The target is pyridoxamine 5'-phosphate oxidase from the Terrabacteria group, possibly just one domain of it.

Target sequence: MNDPRLQTDRNVWLATVRPNGKPHLIPIWFVWHTEKFYICTEGKSVKIKNLKANPLVSISLEDGNKPVIAEGTATLIERPYPDDVAALFQQKYNWNINNVDTEGSYTVLIEIAPQKWLNWQS

Starting nanobody, numbered sequentially like the target: QVQLQESGGGLVQAGGSLRLSCAASGSISSIFSMGWYRQAPGKQRELLASINKYGTTYYADSVKDRFTISRDNAKNTVYLQINSLKPEDTAVYYCNSLTGPPSSIGGEYWGQGTQVTVSS

Here is the predicted structure of the unmutated complex.
């Protein structure tokens, strides 16, 4: 997938599943790198509890008229985060995800590998 | 919602200086970073500098030795000091803010812009 909005859009919608089967859907900051989505988040969040129980996700850009939607699997990464991913967060958001003094609660980097793209004839 | 109001633009001679201001109002507790962009007619908008809520600054290479970003938290205002101005710095200067992360809803807000014109 090489849609330019994967570089420029500020948010994705991330869908995870709670342990009881209820869906959870949130907008969140991301970077797209090496055919994967990366999301840095708080380790005590609902999305991390969900992913520990069930790593299956759906992820979408915001524009429903030109949808970019993937189904995939999350891997949870702990610090130190890869330098190339951290540089992309710094470039896109002025956010140093490896700075433990300012981002100490942001203890998880979610790596999402797309396994299926939902295709629309647009 | 975040509202941004720029000021401090104007006409200045080459070699001169200006201090641009951007006052933020509204849901200011959600602001992660504020920054300055510029756009000359027919050109793409370019990021010049930003400062995040921790005080970390970023500068584009083209301006890092002439421009300084700073913040007054009591006034919810970000400044861009622009020194040694050249005619090629002539542009509309825009203030920008990003809300989130790491919260769920992030946003991007822009001011109306302030004109900087550098005469030879």

All structures and binding effects described here are computed predictions, and none has been measured.

What does S103G do in the binder's CDR3, where the serine makes no lasting contact with the target? The modelled interaction gets stronger, and this variant becomes the parent sequence, on which further edits are made. The glycine grazes the target's I28, W29, C40 and W95, and the binder's P102 gains contact with W29. Removing the side chain probably lets the loop settle closer to this largely hydrophobic surface.

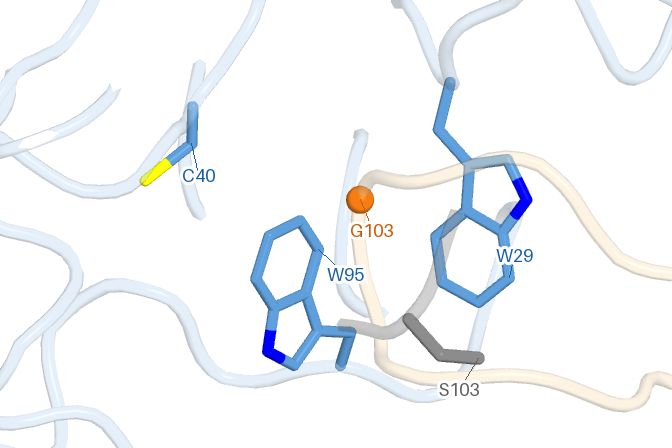
S103G near the target's W29, C40 and W95, with the old binder laid onto the new pose, the old side chain gray, the new one orange and target residues blue. Throughout, dashed lines are the polar contacts of just the one model drawn; a bond that most other predictions lack is treated as absent in the text.

How does S50W/Y54L/L98F/G103T fare? In CDR2, S50 hydrogen-bonds to the target's N94 and Y54 touches its T102 and bonds to its E103; in CDR3, L98 rests against the target's R10 and G103 skims the W29 area. Predicted affinity is far lower, so the parent sequence stays. No reliable binding arrangement emerges. Added bulk and lost hydroxyls could both contribute, but the edits cannot be separated.

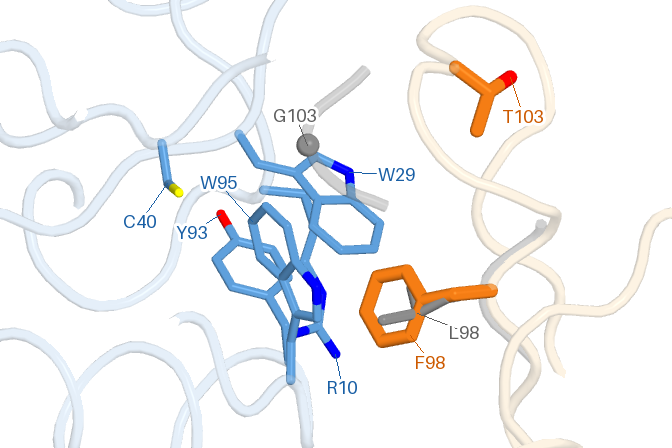
G103T and L98F laid onto the earlier design's pose, near the target's R10, W29 and W95.

What about Y54N/T56N/P101L/E108D? Binder Y54 contacts the target's T102 and E103, the backbone of T56 bonds to its N94, P101 brushes its Y106, and E108 forms a salt bridge with its R10. The predicted effect is negative, and the variant is dropped. N54 and N56 keep the T102 and N94 contacts, while L101 only skims W29. The E103 bond and the salt bridge vanish, perhaps because the shorter N54 and D108 cannot reach their partners.

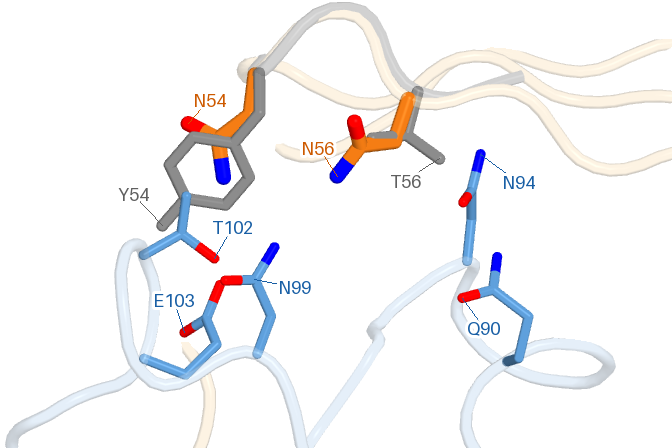
Y54N and T56N beside the target's N94, T102 and E103.

What happens with G103Y, which puts a ring where the glycine lightly touches the target's I28, W29, C40 and W95? The modelled interaction gets weaker, and glycine stays. The tyrosine merely brushes the target's Y106, the binder's Y58 loses contact with the target's Q91, and binder P102 loses its backbone bond to Y106. The ring seems to unsettle the fit while adding little.

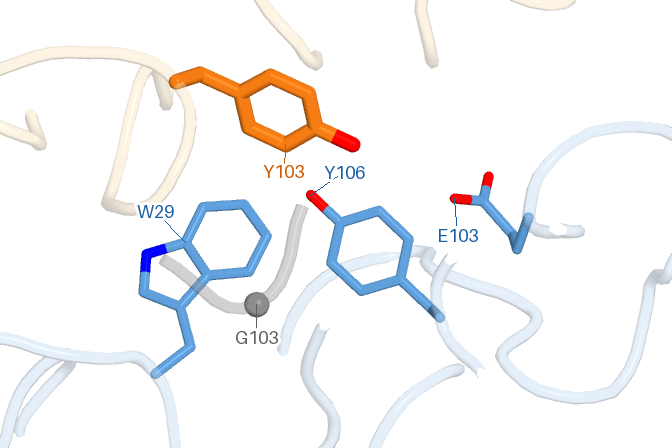
G103Y near the target's W29, E103 and Y106, with the old binder laid onto the new pose.

And G103A, which adds just a methyl group facing the same target residues? Predicted affinity is lower, so it is not kept, although the alanine does nestle against the target's I28. With serine, tyrosine and alanine all trailing glycine, the loop probably needs either the close approach or the backbone freedom that glycine allows.

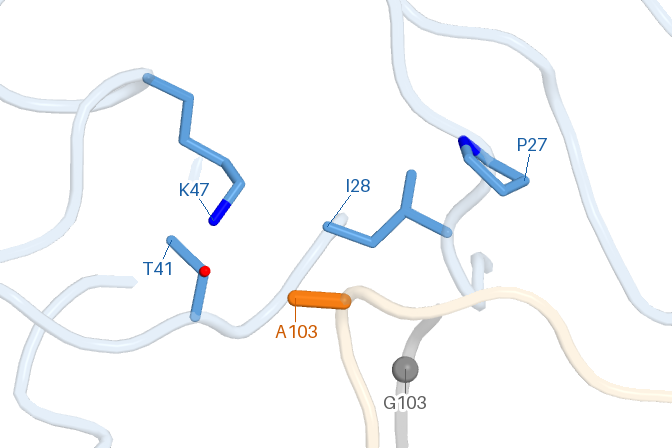
G103A near the target's P27, I28 and T41, with the old binder laid onto the new pose.

How does Y58N/I105F compare, given that Y58 in CDR2 lies against the target's Q91 and I105 in CDR3 against its P27? The predicted effect is positive, and both edits enter the parent sequence. N58 hydrogen-bonds to the backbone of the target's Q90 and touches its N94, while F105 retains the P27 contact. An amide suits that polar patch, and aromatic rings stack well on proline, so either edit could be responsible.

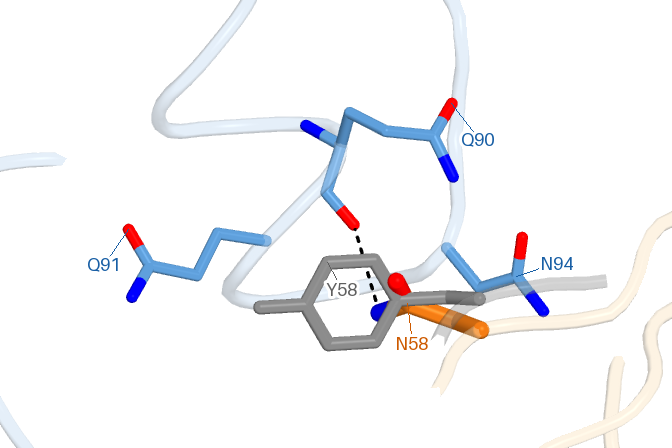
Y58N among the target's Q90, Q91 and N94.

What follows from P101I/G103I in CDR3, where P101 grazes the target's Y106 and G103 now shares a backbone hydrogen bond with its W29? The modelled interaction gets much weaker, and neither edit is retained. The binder shifts, with I101 bonding to W29 through its backbone and I103 meeting the target's I28. Despite some new contacts elsewhere, binder S50 and N52 lose bonds to the target's N94, and framework Y37 loses one to its R10. Two branched side chains apparently pull the wider interface out of register.

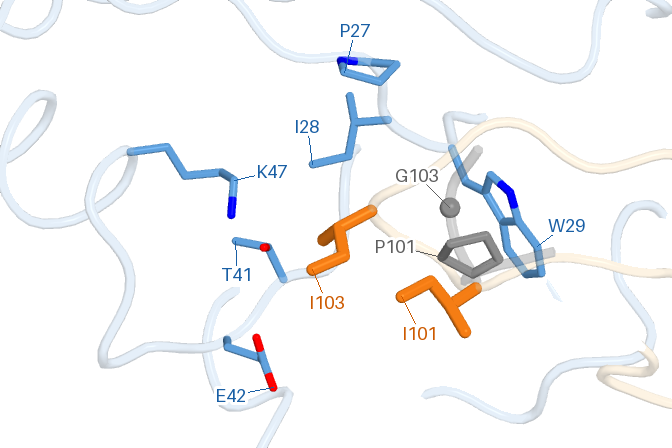
P101I and G103I near the target's P27, I28 and W29, with the old binder laid onto the new pose.

What is the effect of F32E/P102V? F32 in CDR1 and P102 in CDR3 both lie against the target's W29 and W95, and P102 also contacts its Y106, partly through a backbone bond. Predicted affinity is far lower, with no dependable placement of the binder, and the parent sequence stands. A charge beside two tryptophans is plausibly costly, though losing the proline's rigidity may also matter.

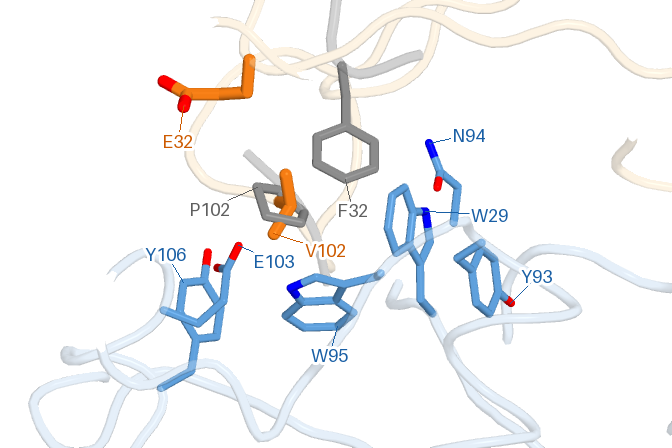
F32E and P102V near the target's W29, W95 and Y106.

Where does G103S/F105I lead, restoring the starting residues where G103 bonds to the target's W29 backbone and F105 covers its P27? The predicted effect is strongly negative, so both edits are discarded. S103 makes only glancing contacts, without the W29 bond, and I105 hardly reaches P27. Binder S50 and N58 also lose bonds to the target's N94 and Q90, suggesting that the fit of CDR3 affects how CDR2 sits.

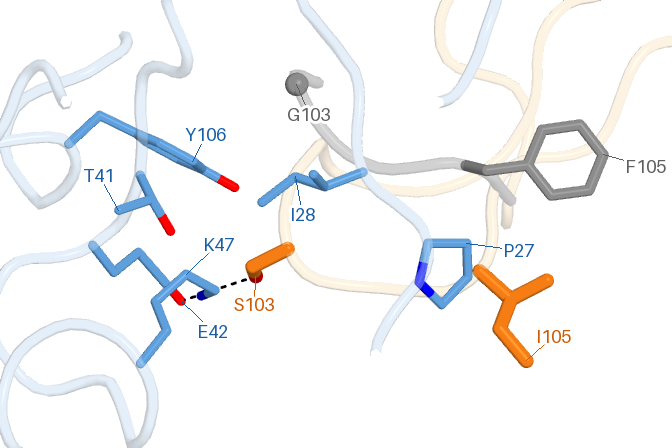
G103S and F105I near the target's P27, I28 and T41, with the old binder laid onto the new pose.

What comes of T56S/P102F/S104G/G107L? The backbone of T56 in CDR2 bonds to the target's N94; in CDR3, P102 contacts its W29, W95 and Y106, while S104 and G107 have no stable partners. Predicted affinity is higher, and all four edits are carried forward. S56 adds a hydrogen bond to N94, and G104 pairs backbone to backbone with W29, but F102 only brushes Y106 and L107 makes no lasting contact.

Elsewhere, binder P101 now meets W29 and N58 gains a bond to the target's Q90, while F32 trades W29 for N94 and Y54 loses its bond to the target's E103. A second glycine may let the loop lie closer, though no edit can be credited alone.

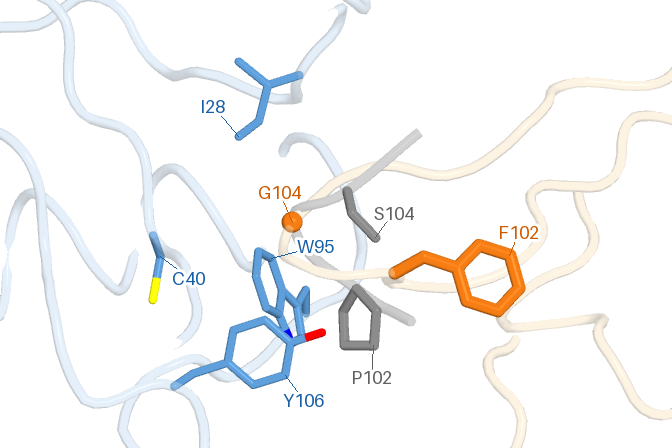
P102F and S104G near the target's I28, W95 and Y106, with the old binder laid onto the new pose.

What does F105L do, when the phenylalanine spans the target's N11, P27 and I28? The modelled interaction gets far weaker, and F105 remains. Leucine holds only P27. Since this edit stands alone, it suggests that hydrophobicity is not enough and that the broad ring is needed to cover the patch.

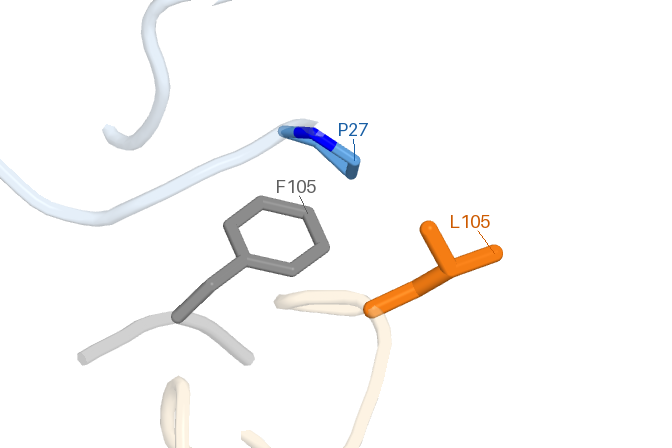
F105L beside the target's P27, with the old binder laid onto the new pose.

How does the same substitution play out in CDR1, as F32L, where the ring touches the target's N94 and W95? Predicted affinity is essentially unchanged, and the parent sequence keeps F32. Leucine lies against the target's W29 and W95, while gains and losses elsewhere appear to cancel. A nonpolar side chain seems sufficient here, with or without a ring.

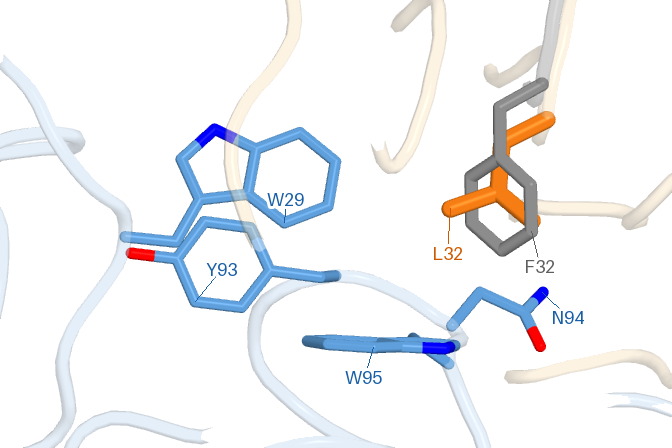
F32L among the target's W29, N94 and W95.

What about F32L/S56T/G103Q/G106L? Binder F32 touches the target's N94 and W95, S56 bonds to N94, the G103 backbone bonds to the target's T41 and Y106, and binder G106 skims W29. The predicted effect is heavily negative, no credible complex forms, and the variant is set aside. F32L was neutral alone, so suspicion falls on the others, especially glutamine at a position where even alanine was unfavorable.

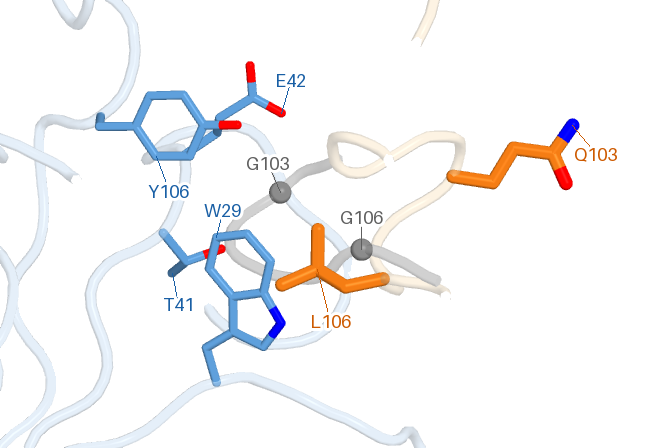
G103Q and G106L laid onto the earlier design's pose, near the target's W29, T41 and Y106.

How does S56T/G104E turn out, with S56 bonded to the target's N94 and G104 to its W29 backbone? Predicted affinity is much lower, leaving the parent sequence as it is. E104 forms a salt bridge with the target's K47 but gives up the W29 bond, and T56 keeps only its backbone bond to N94. Binder P101 also loses the target's Y106, and N58 a bond to Q90. The new charge pair apparently cannot repay these losses.

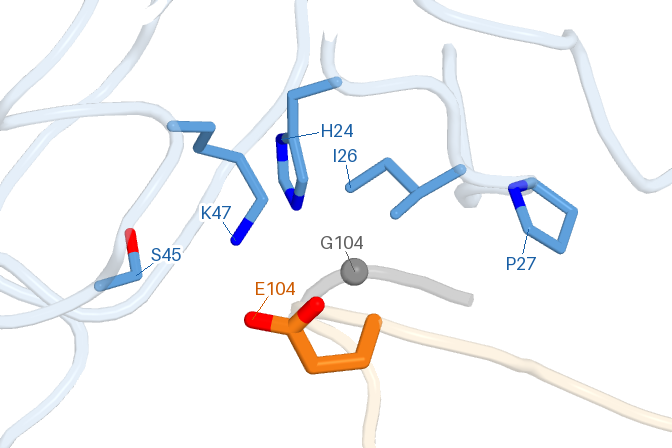
G104E near the target's P27, S45 and K47, with the old binder laid onto the new pose.

What results from T57A/P101S? T57 in CDR2 just grazes the target's N94, whereas P101 lies against its W29, W95 and Y106 and bonds to Y106 through the backbone. The modelled interaction gets much weaker, and the pair is dropped. A57 still grazes N94, but S101 has no stable contact, and binder S56, N58 and G104 lose hydrogen bonds. Replacing a rigid, nonpolar ring amid aromatic residues is the likelier cause, though it is not isolated.

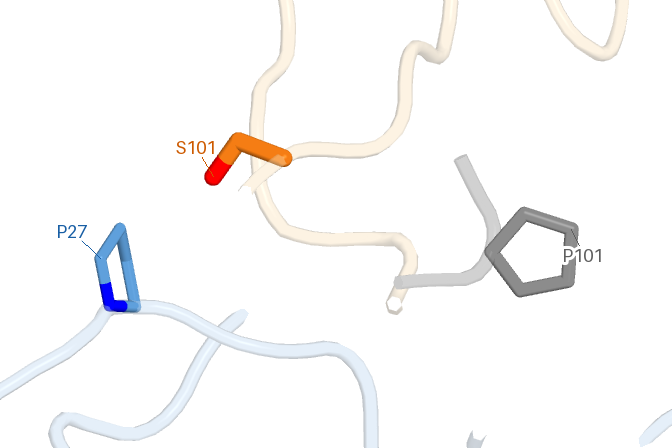
P101S with the target's P27, the old binder laid onto the new pose.

What does G104I do on its own, at the glycine paired with the target's W29 backbone? Predicted affinity is far lower, so G104 stays. Isoleucine only brushes the target's P27, and the W29 bond disappears. Binder G103 loses its bonds to the target's T41 and Y106, and F105 loses N11. As with glutamate, a side chain here seems to disturb the loop's close fit.

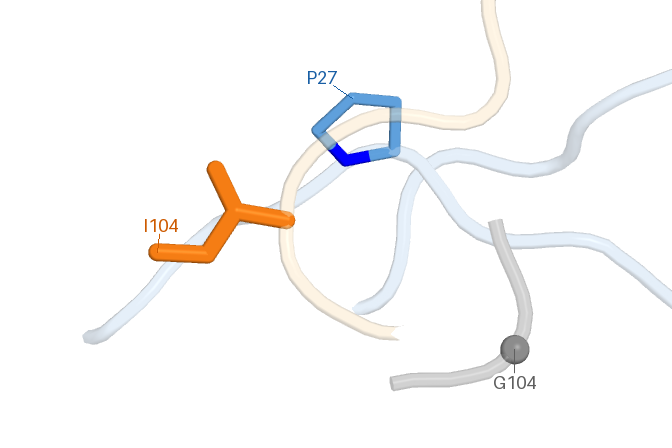
G104I beside the target's P27, with the old binder laid onto the new pose.

How about I51L in CDR2, where the isoleucine has only a faint contact with the target's N94? The predicted effect is neutral, and the edit is not adopted. Leucine touches N94 just as lightly, as might be expected of a conservative swap at a residue that contributes little directly.

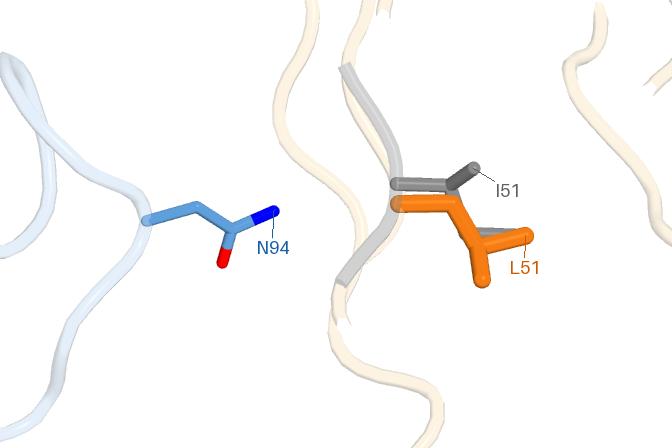
I51L next to the target's N94.

What happens with S50L/P101N/F102N/F105N? Binder S50 bonds to the target's N94, P101 lies against its W29, W95 and Y106, F102 brushes Y106, and F105 covers its N11, P27 and I28. The modelled interaction gets far weaker, with no trustworthy bound position, and the parent sequence is retained. The edits remove a hydroxyl from a polar site and put amides on largely nonpolar surfaces, and any of these mismatches could contribute.

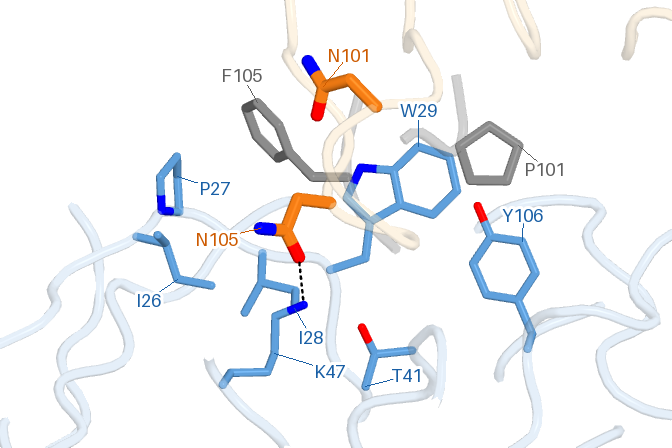
P101N and F105N near the target's P27, I28, W29 and Y106.

The best design overall carries T56S/Y58N/P102F/S103G/S104G/I105F/G107L, with a confidently modelled interface and far higher predicted affinity than the starting nanobody.

Final sequence: QVQLQESGGGLVQAGGSLRLSCAASGSISSIFSMGWYRQAPGKQRELLASINKYGSTNYADSVKDRFTISRDNAKNTVYLQINSLKPEDTAVYYCNSLTGPFGGFGLEYWGQGTQVTVSS

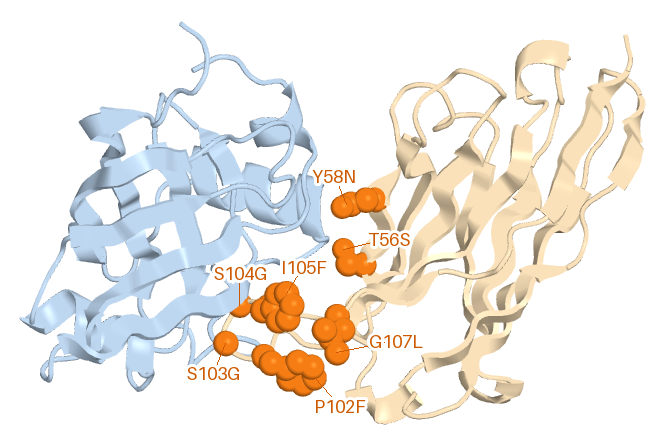
The whole final complex, with the target pale blue, the binder pale orange and side chains that differ from the start as orange spheres.

Against this target, the predictions favor a CDR3 that lies close to the surface. Glycines at binder positions 103 and 104 let the backbone bond to the target's T41, Y106 and W29, and phenylalanine at 105 covers its N11, P27 and I28. These three positions have the clearest support from single edits. The target's W29 and W95 area suits nonpolar partners: proline at 101 and either phenylalanine or leucine at 32.

Around the target's Q90 and N94, the favored design uses small hydrogen-bonding side chains, namely S50, N52, S56 and N58, while the target's R10 is held by binder Y37, L98 and E108. Evidence for these is less direct, coming from modelled contacts and combined edits. The predictions argue against side chains at 103 or 104, smaller nonpolar residues at 105, and probably polar or charged groups against the tryptophans, and they warn against gaining one contact at the expense of the loop's backbone hydrogen bonds.